The target is a bacterial addiction module toxin of the HicA family.

Target sequence: MSPRLRRLSGREVVRALGSFGFVVISIRGSHARMRRVLPEGSEQNLTIPLHRELDVGTLAAIYRQASQFVPPEQLKPIFYHR

Starting nanobody, numbered sequentially rather than by an antibody scheme: QVQLVESGGGLVQAGGSLRLSCAASGFTGRILNMAWFRRAPGKEREFVAAINLLLDMTFYTDSVKGRFTISRDHAKNTVSLQMNSLRPEDTAVYYCAAMIREPGAPPDGPKVYWGQGTRVTVSA

Every structure and every effect on binding described here is a computed prediction, not a measurement.

The first design makes the replacement Met57Trp, which seems to diminish predicted affinity greatly. In the template, meaning the best design so far, Met57 of the binder's CDR2 loop lies against target Arg11, Val14 and Arg15. The tryptophan version cannot be placed reliably on the target, so its contacts are unknown. A flexible methionine may fit this helical surface in a way that a large, rigid ring cannot. The starting sequence remains the template.

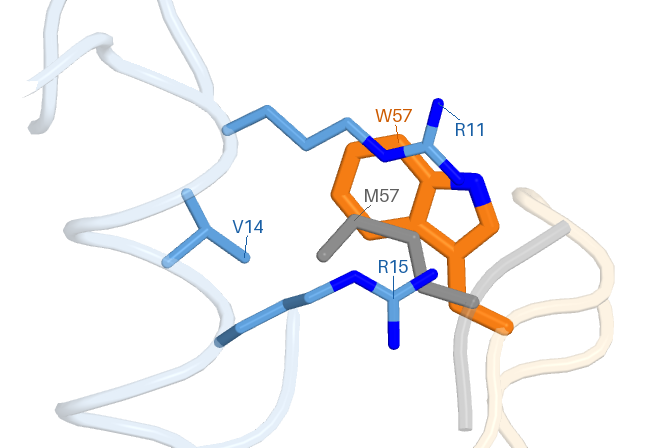
Met57Trp is shown with the old side chain in gray, the new one in orange, and target Arg11, Val14 and Arg15 in blue. Throughout, dashed lines are the polar contacts of just the one model drawn; a bond that most other predictions lack is treated as absent in the text.

In the prediction, Phe59Lys renders the binder far less sticky toward the target. Phe59, also in CDR2, rests on target Val14, Arg15 and Gly18. Glycine has no side chain, so it leaves a flat spot on a helix that a ring can cover. Lysine yields no dependable complex, plausibly because it removes the ring and brings positive charge near target Arg15.

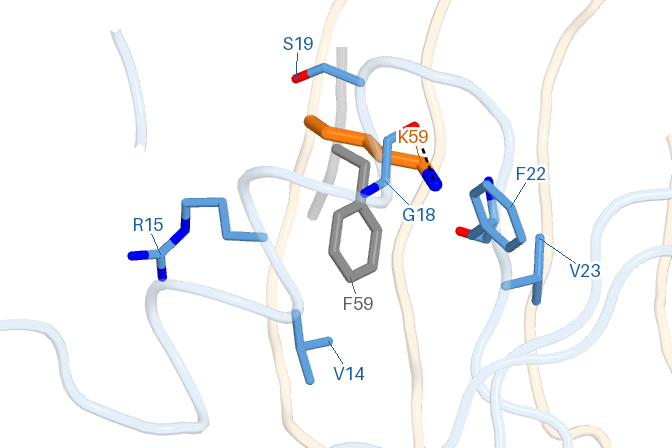
Phe59Lys is shown near target Val14, Arg15, Gly18 and Phe22.

If the binder takes on Asn33Met and Phe59Pro, its engagement with the target is expected to be severely impaired. Binder Asn33, in CDR1, hydrogen bonds to the backbone of target Val24, a role methionine is poorly equipped for. Proline removes the aromatic ring at 59 and constrains the binder's backbone. No clear binding mode emerges, and either replacement could be responsible.

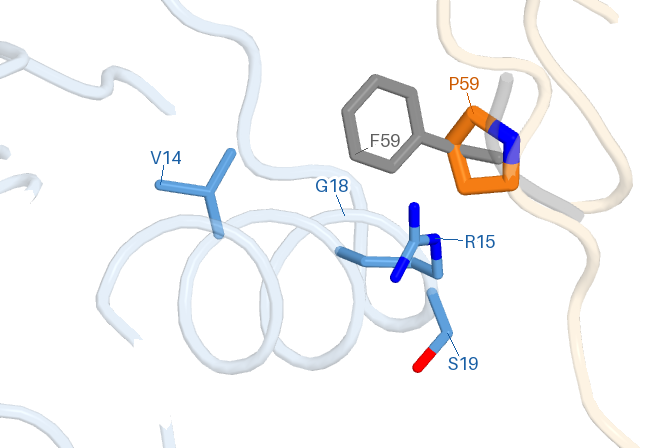
Phe59Pro is shown beside target Val14, Arg15, Gly18 and Ser19.

In comparison to the template, the binder carrying Phe59Gly and Asp108Glu shows a large loss of predicted affinity. Asp108, in CDR3, forms a salt bridge with target Arg33, and its backbone hydrogen bonds to target Arg35. Glutamate keeps the charge but holds it farther out, while glycine strips away the side chain that covered the target helix. The resulting complex is uncertain, and the two effects cannot be separated.

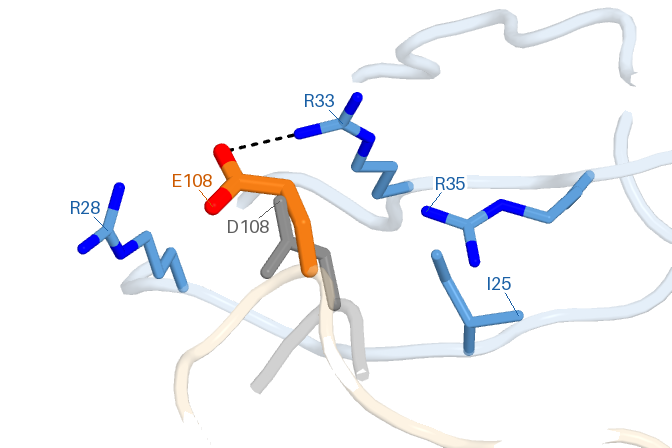
Asp108Glu is shown with target Ile25, Arg28, Arg33 and Arg35.

What Phe59Tyr and Asp108Gly produce together is much weaker modelled binding. Tyrosine adds a hydroxyl to the ring lying on the target helix. Glycine removes the carboxylate that pairs with target Arg33 and may also loosen CDR3. With no trustworthy structure to inspect, this design cannot tell us how much each change costs.

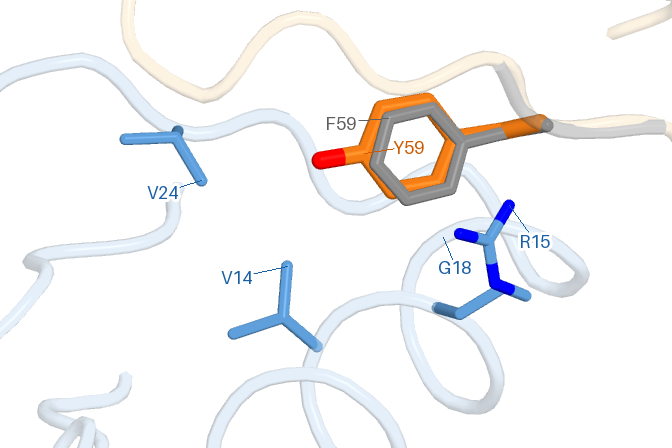
Phe59Tyr is shown near target Val14, Arg15, Gly18 and Val24.

Leu55Gln appears to impair predicted binding severely. This CDR2 leucine touches target Val24 and Ile27 with its side chain and hydrogen bonds to target Arg11 through its backbone. Glutamine could in principle keep a backbone bond, so the likelier trouble is a polar amide facing two hydrophobic residues. The binder finds no convincing position on the target.

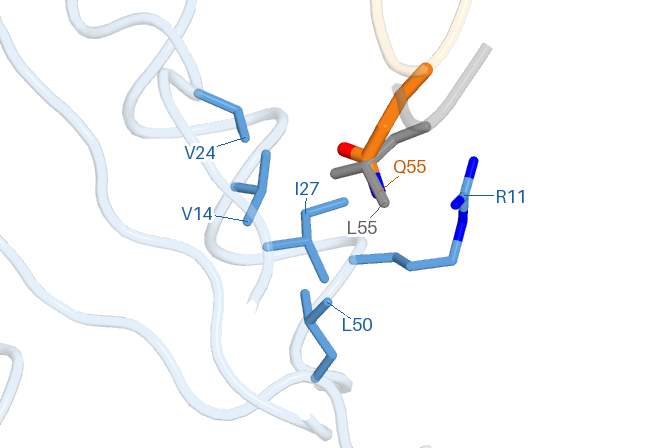
Leu55Gln is shown among target Arg11, Val14, Val24, Ile27 and Leu50.

Pairing Met57Ile with Phe59Tyr seems to diminish computed affinity sharply. Both original residues lean on target Val14 and Arg15, so one patch is altered twice, and the new contacts cannot be assigned. Isoleucine is hydrophobic like methionine, but it is shorter and branches near the backbone. That shape may fit poorly, although the tyrosine could contribute too.

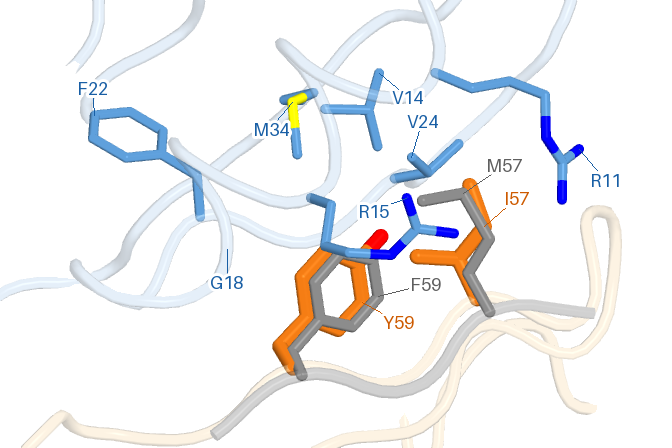
Met57Ile and Phe59Tyr are shown with target Arg11, Val14, Arg15 and Gly18.

As modelled, Asn33Tyr renders the binder much less sticky toward the target. The small amide of binder Asn33 reaches the backbone of target Val24, whereas the tyrosine design has no well-defined bound arrangement. Bonding to a strand's backbone requires a close approach, which probably leaves little room for an aromatic ring.

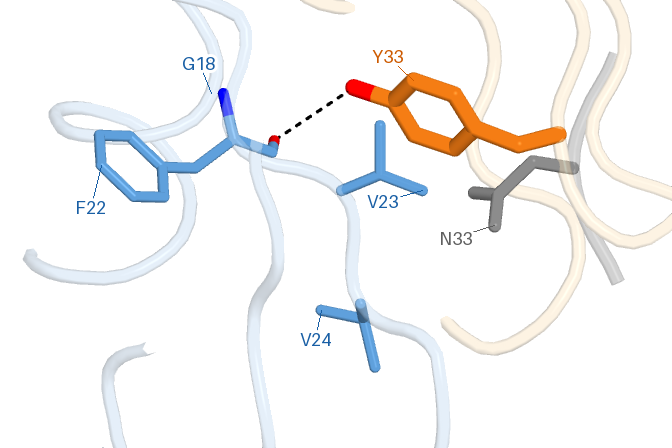
Asn33Tyr is shown beside target Gly18, Phe22, Val23 and Val24.

If the binder takes on Phe59Gln, its engagement with the target is predicted to be impaired. Gln59 still touches target Arg15 and Gly18, and it trades packing against target Val14 for a hydrogen bond to that residue's backbone. Elsewhere, binder Phe47 gains contact with target Gly18, but binder Asn33 loses its bond to target Val24. The new hydrogen bond apparently does not repay the loss of both the ring and an existing bond.

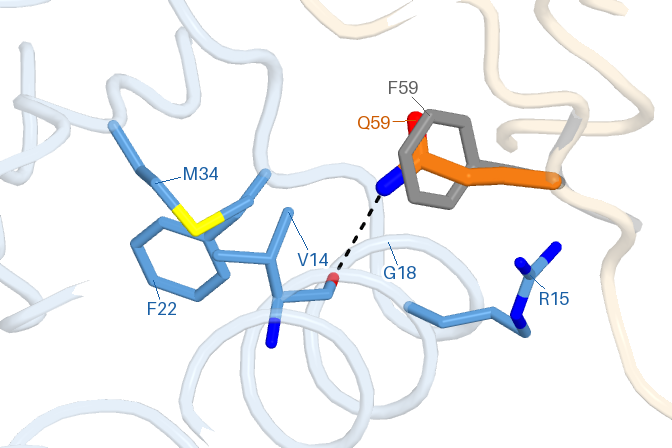
Phe59Gln is shown with target Val14, Arg15, Gly18, Phe22 and Met34.

Compared with the template, the binder carrying Phe59Tyr alone shows a loss of predicted affinity. Tyrosine meets the same target residues as phenylalanine, Val14, Arg15 and Gly18, and binder Leu54 even gains contact with target Val24. The contacts therefore do not explain the loss, though partly burying a hydroxyl may be costly. Both earlier pairs containing Phe59Tyr fare worse still, which suggests that Asp108Gly and Met57Ile carry penalties of their own.

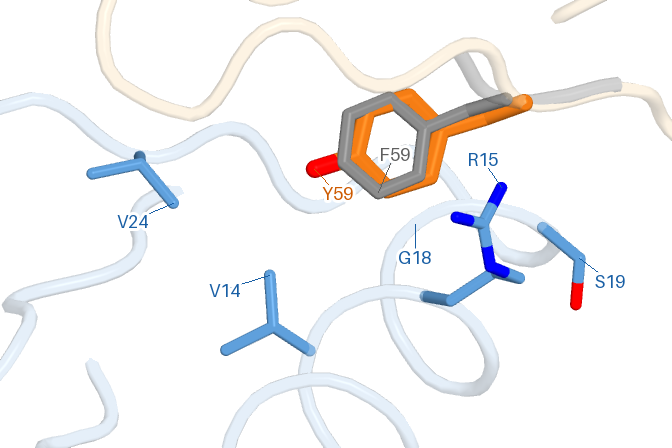
Phe59Tyr is shown against target Val14, Arg15, Gly18, Ser19 and Val24.

What Asn52Ile produces is far weaker computed binding. Asn52, in CDR2, sits against target Val24 and hydrogen bonds to its backbone. Isoleucine might look like a natural partner for valine, yet it gives no reliable complex. A branched hydrocarbon may crowd the site while leaving a polar backbone group without a partner.

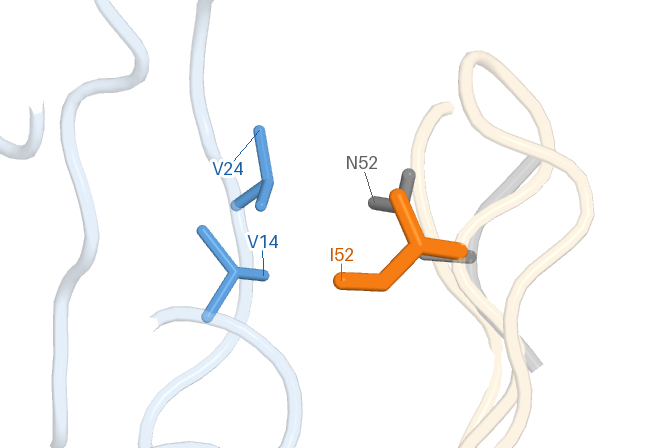
Asn52Ile is shown near target Val14 and Val24.

Combining Asn33Val with Met57Asp appears to impair modelled binding greatly. Valine cannot reproduce the asparagine's hydrogen bond to target Val24. Aspartate offers a charge complementary to target Arg11 and Arg15, but gives up the long nonpolar chain that lies along them and target Val14. The binder's placement becomes uncertain, and neither replacement can be singled out. The template is still the starting sequence.

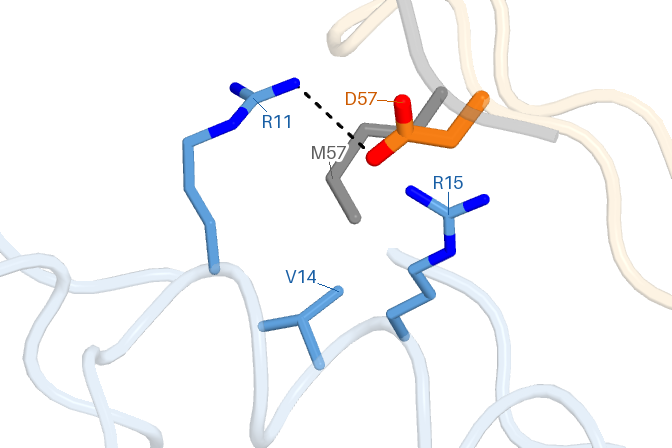
Met57Asp is shown beside target Arg11, Val14 and Arg15.

Asn52Asp seems to enhance predicted affinity greatly. Asp52 stays against target Val24, although the hydrogen bond to its backbone is absent here. The neighbours gain contacts: binder Leu54 now reaches target Val24 and Ile25, and binder Leu55 reaches target Val14. Unlike isoleucine, aspartate is polar and shaped like asparagine, and it may let CDR2 settle closer. Its charge may also suit this arginine-rich face, though it forms no salt bridge. This design becomes the template.

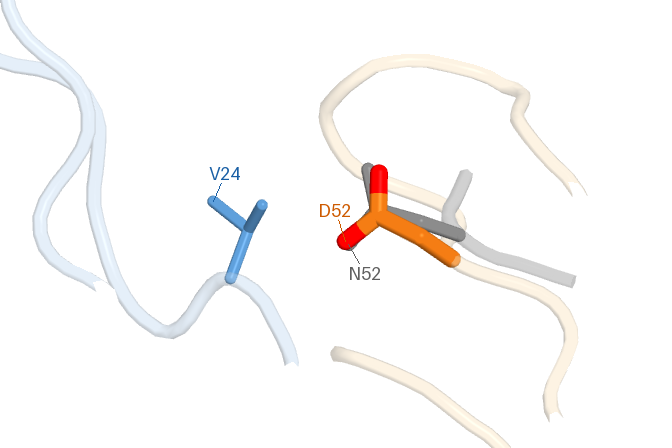
Asn52Asp is shown next to target Val24.

Together, Thr58Leu and Met99Arg render the binder stickier toward the target in the prediction. In CDR2, the backbone of Thr58 hydrogen bonds to target Arg15, which Leu58 only grazes. In CDR3, Met99 touches target Val23, Ile25 and Arg35. Arg99 keeps the last two and adds a salt bridge to target Glu43, at the price of lying near the positive charge of target Arg35.

Elsewhere, binder Asp52 gains a hydrogen bond to the backbone of target Val24, binder Phe59 reaches target Met34, and binder Trp114 meets target Val37. The salt bridge is an attractive explanation, but neither replacement is made alone, so the gain belongs to the pair. Both join Asn52Asp in the template.

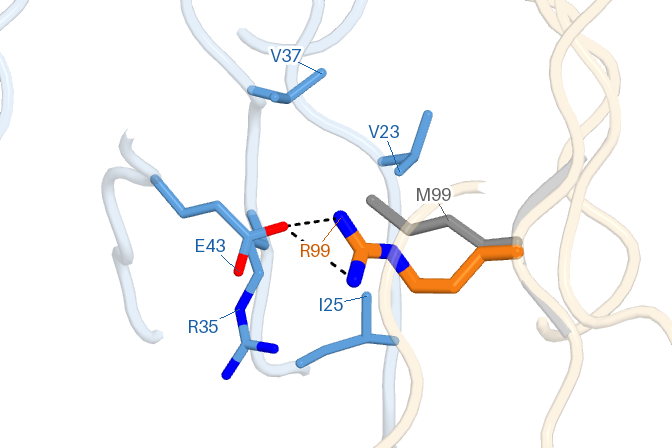
Met99Arg is shown with target Val23, Ile25, Arg35, Val37 and Glu43.

If the binder takes on Val112Ile, its engagement with the target is expected to stay about the same. Val112, in CDR3, only brushes target Glu43, and isoleucine makes similarly faint contact with target Val37. The binder's framework residue Phe37 gains contact with that valine, while binder Arg99 loses contact with target Ile25. These small shifts may cancel, and the template keeps Val112.

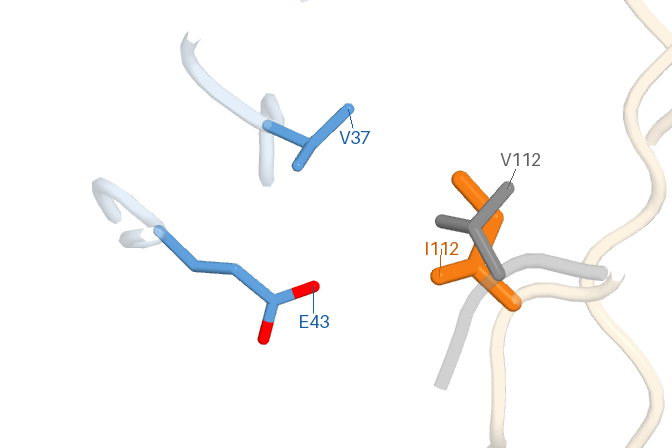
Val112Ile is shown near target Val37 and Glu43.

In comparison to the template, the binder carrying Leu32Phe and Leu55Phe shows a steep loss of computed affinity. Leu32, in CDR1, touches target Ile25, while Leu55 now nestles among target Val14, Val24, Ile27 and Leu50. Phenylalanine keeps both positions hydrophobic, yet no credible complex results. One or both sites may be unable to accept a larger, flatter side chain.

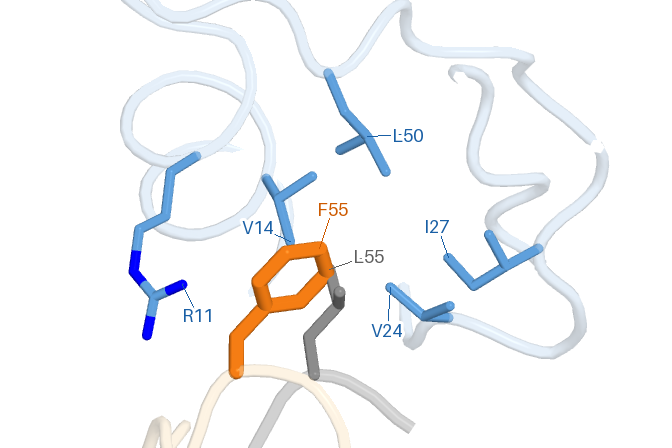
Leu55Phe is shown among target Arg11, Val14, Val24, Ile27 and Leu50.

What Arg99Lys produces is much weaker predicted binding. Binder Arg99 lies against target Ile25 and Arg35 and pairs with target Glu43. Lysine keeps the charge but leaves the binding mode unresolved, so charge alone seems insufficient. Since methionine also supports a complex in earlier templates, lysine may suffer repulsion from target Arg35 without the reach and broad bonding group that let arginine compensate.

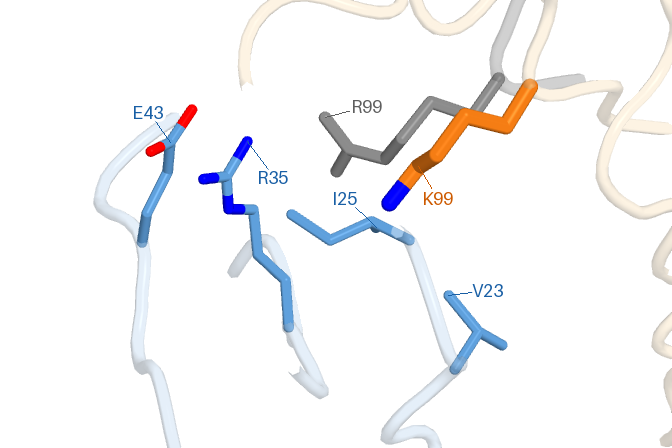
Arg99Lys is shown beside target Val23, Ile25, Arg35 and Glu43.

Leu55Asp appears to impair modelled binding drastically. Target Arg11 is nearby, but the leucine bonds to it through the backbone, while its side chain faces target Val14, Val24, Ile27 and Leu50. Aspartate would have to shed water to sit among those hydrophobic residues, and the design has no dependable bound structure. As with glutamine, lost nonpolar packing is a likely cause.

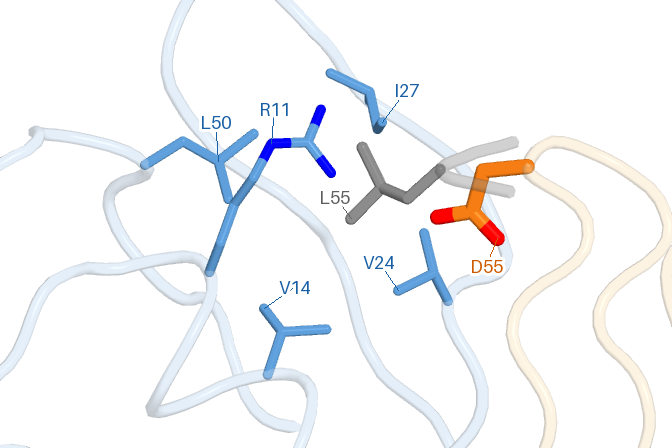
Leu55Asp is shown with target Arg11, Val14, Val24, Ile27 and Leu50.

Asn33Gly together with Arg99Ser seems to diminish predicted affinity greatly. Glycine removes the side chain that touches target Val23 and bonds to the backbone of target Val24. Serine is uncharged and probably too short to replace arginine's contacts with target Ile25, Arg35 and Glu43. The complex cannot be modelled with confidence, and either loss might suffice. The template is unchanged.

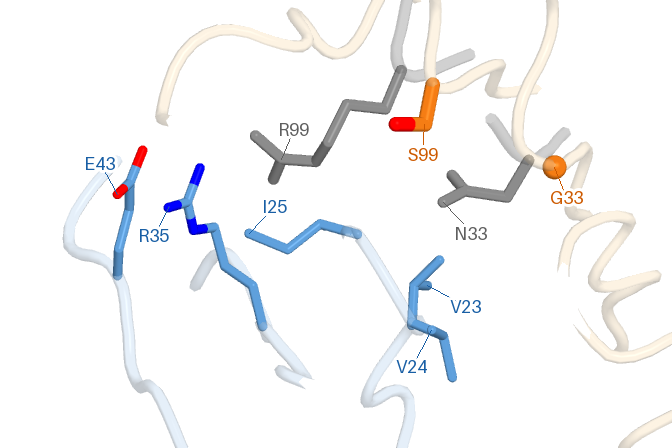
Asn33Gly and Arg99Ser are shown near target Val23, Val24, Ile25, Arg35 and Glu43.

The best design overall carries Asn52Asp, Thr58Leu and Met99Arg. Its interface is modelled with confidence, and it is predicted to bind far better than the starting nanobody.

Final sequence: QVQLVESGGGLVQAGGSLRLSCAASGFTGRILNMAWFRRAPGKEREFVAAIDLLLDMLFYTDSVKGRFTISRDHAKNTVSLQMNSLRPEDTAVYYCAARIREPGAPPDGPKVYWGQGTRVTVSA

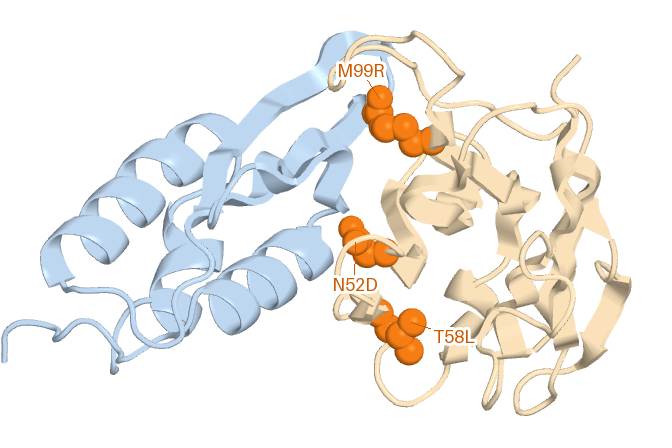
The final complex is shown with the target in pale blue, the binder in pale orange, and Asn52Asp, Thr58Leu and Met99Arg as orange spheres.

Against this target, the predictions favor small polar side chains facing the backbone of target Val24: asparagine at binder position 33 and aspartate at 52, the latter being the clearest single gain. Around them, they favor nonpolar residues of particular shapes. Binder Leu55 fits among target Val14, Val24, Ile27 and Leu50, while binder Met57 and Phe59 cover the target helix from Arg11 to Gly18. In CDR3, they favor Arg99, introduced alongside Leu58, reaching target Glu43. They also support keeping binder Asp108 opposite target Arg33, although that position is only changed in combinations.

The same predictions argue against bulky or hydrophobic replacements at binder positions 33 and 52, polar ones at 55, and tryptophan at 57. Even conservative replacements need individual checking: Phe59Tyr and Arg99Lys both lower predicted affinity, whereas the similarly modest Asn52Asp raises it greatly.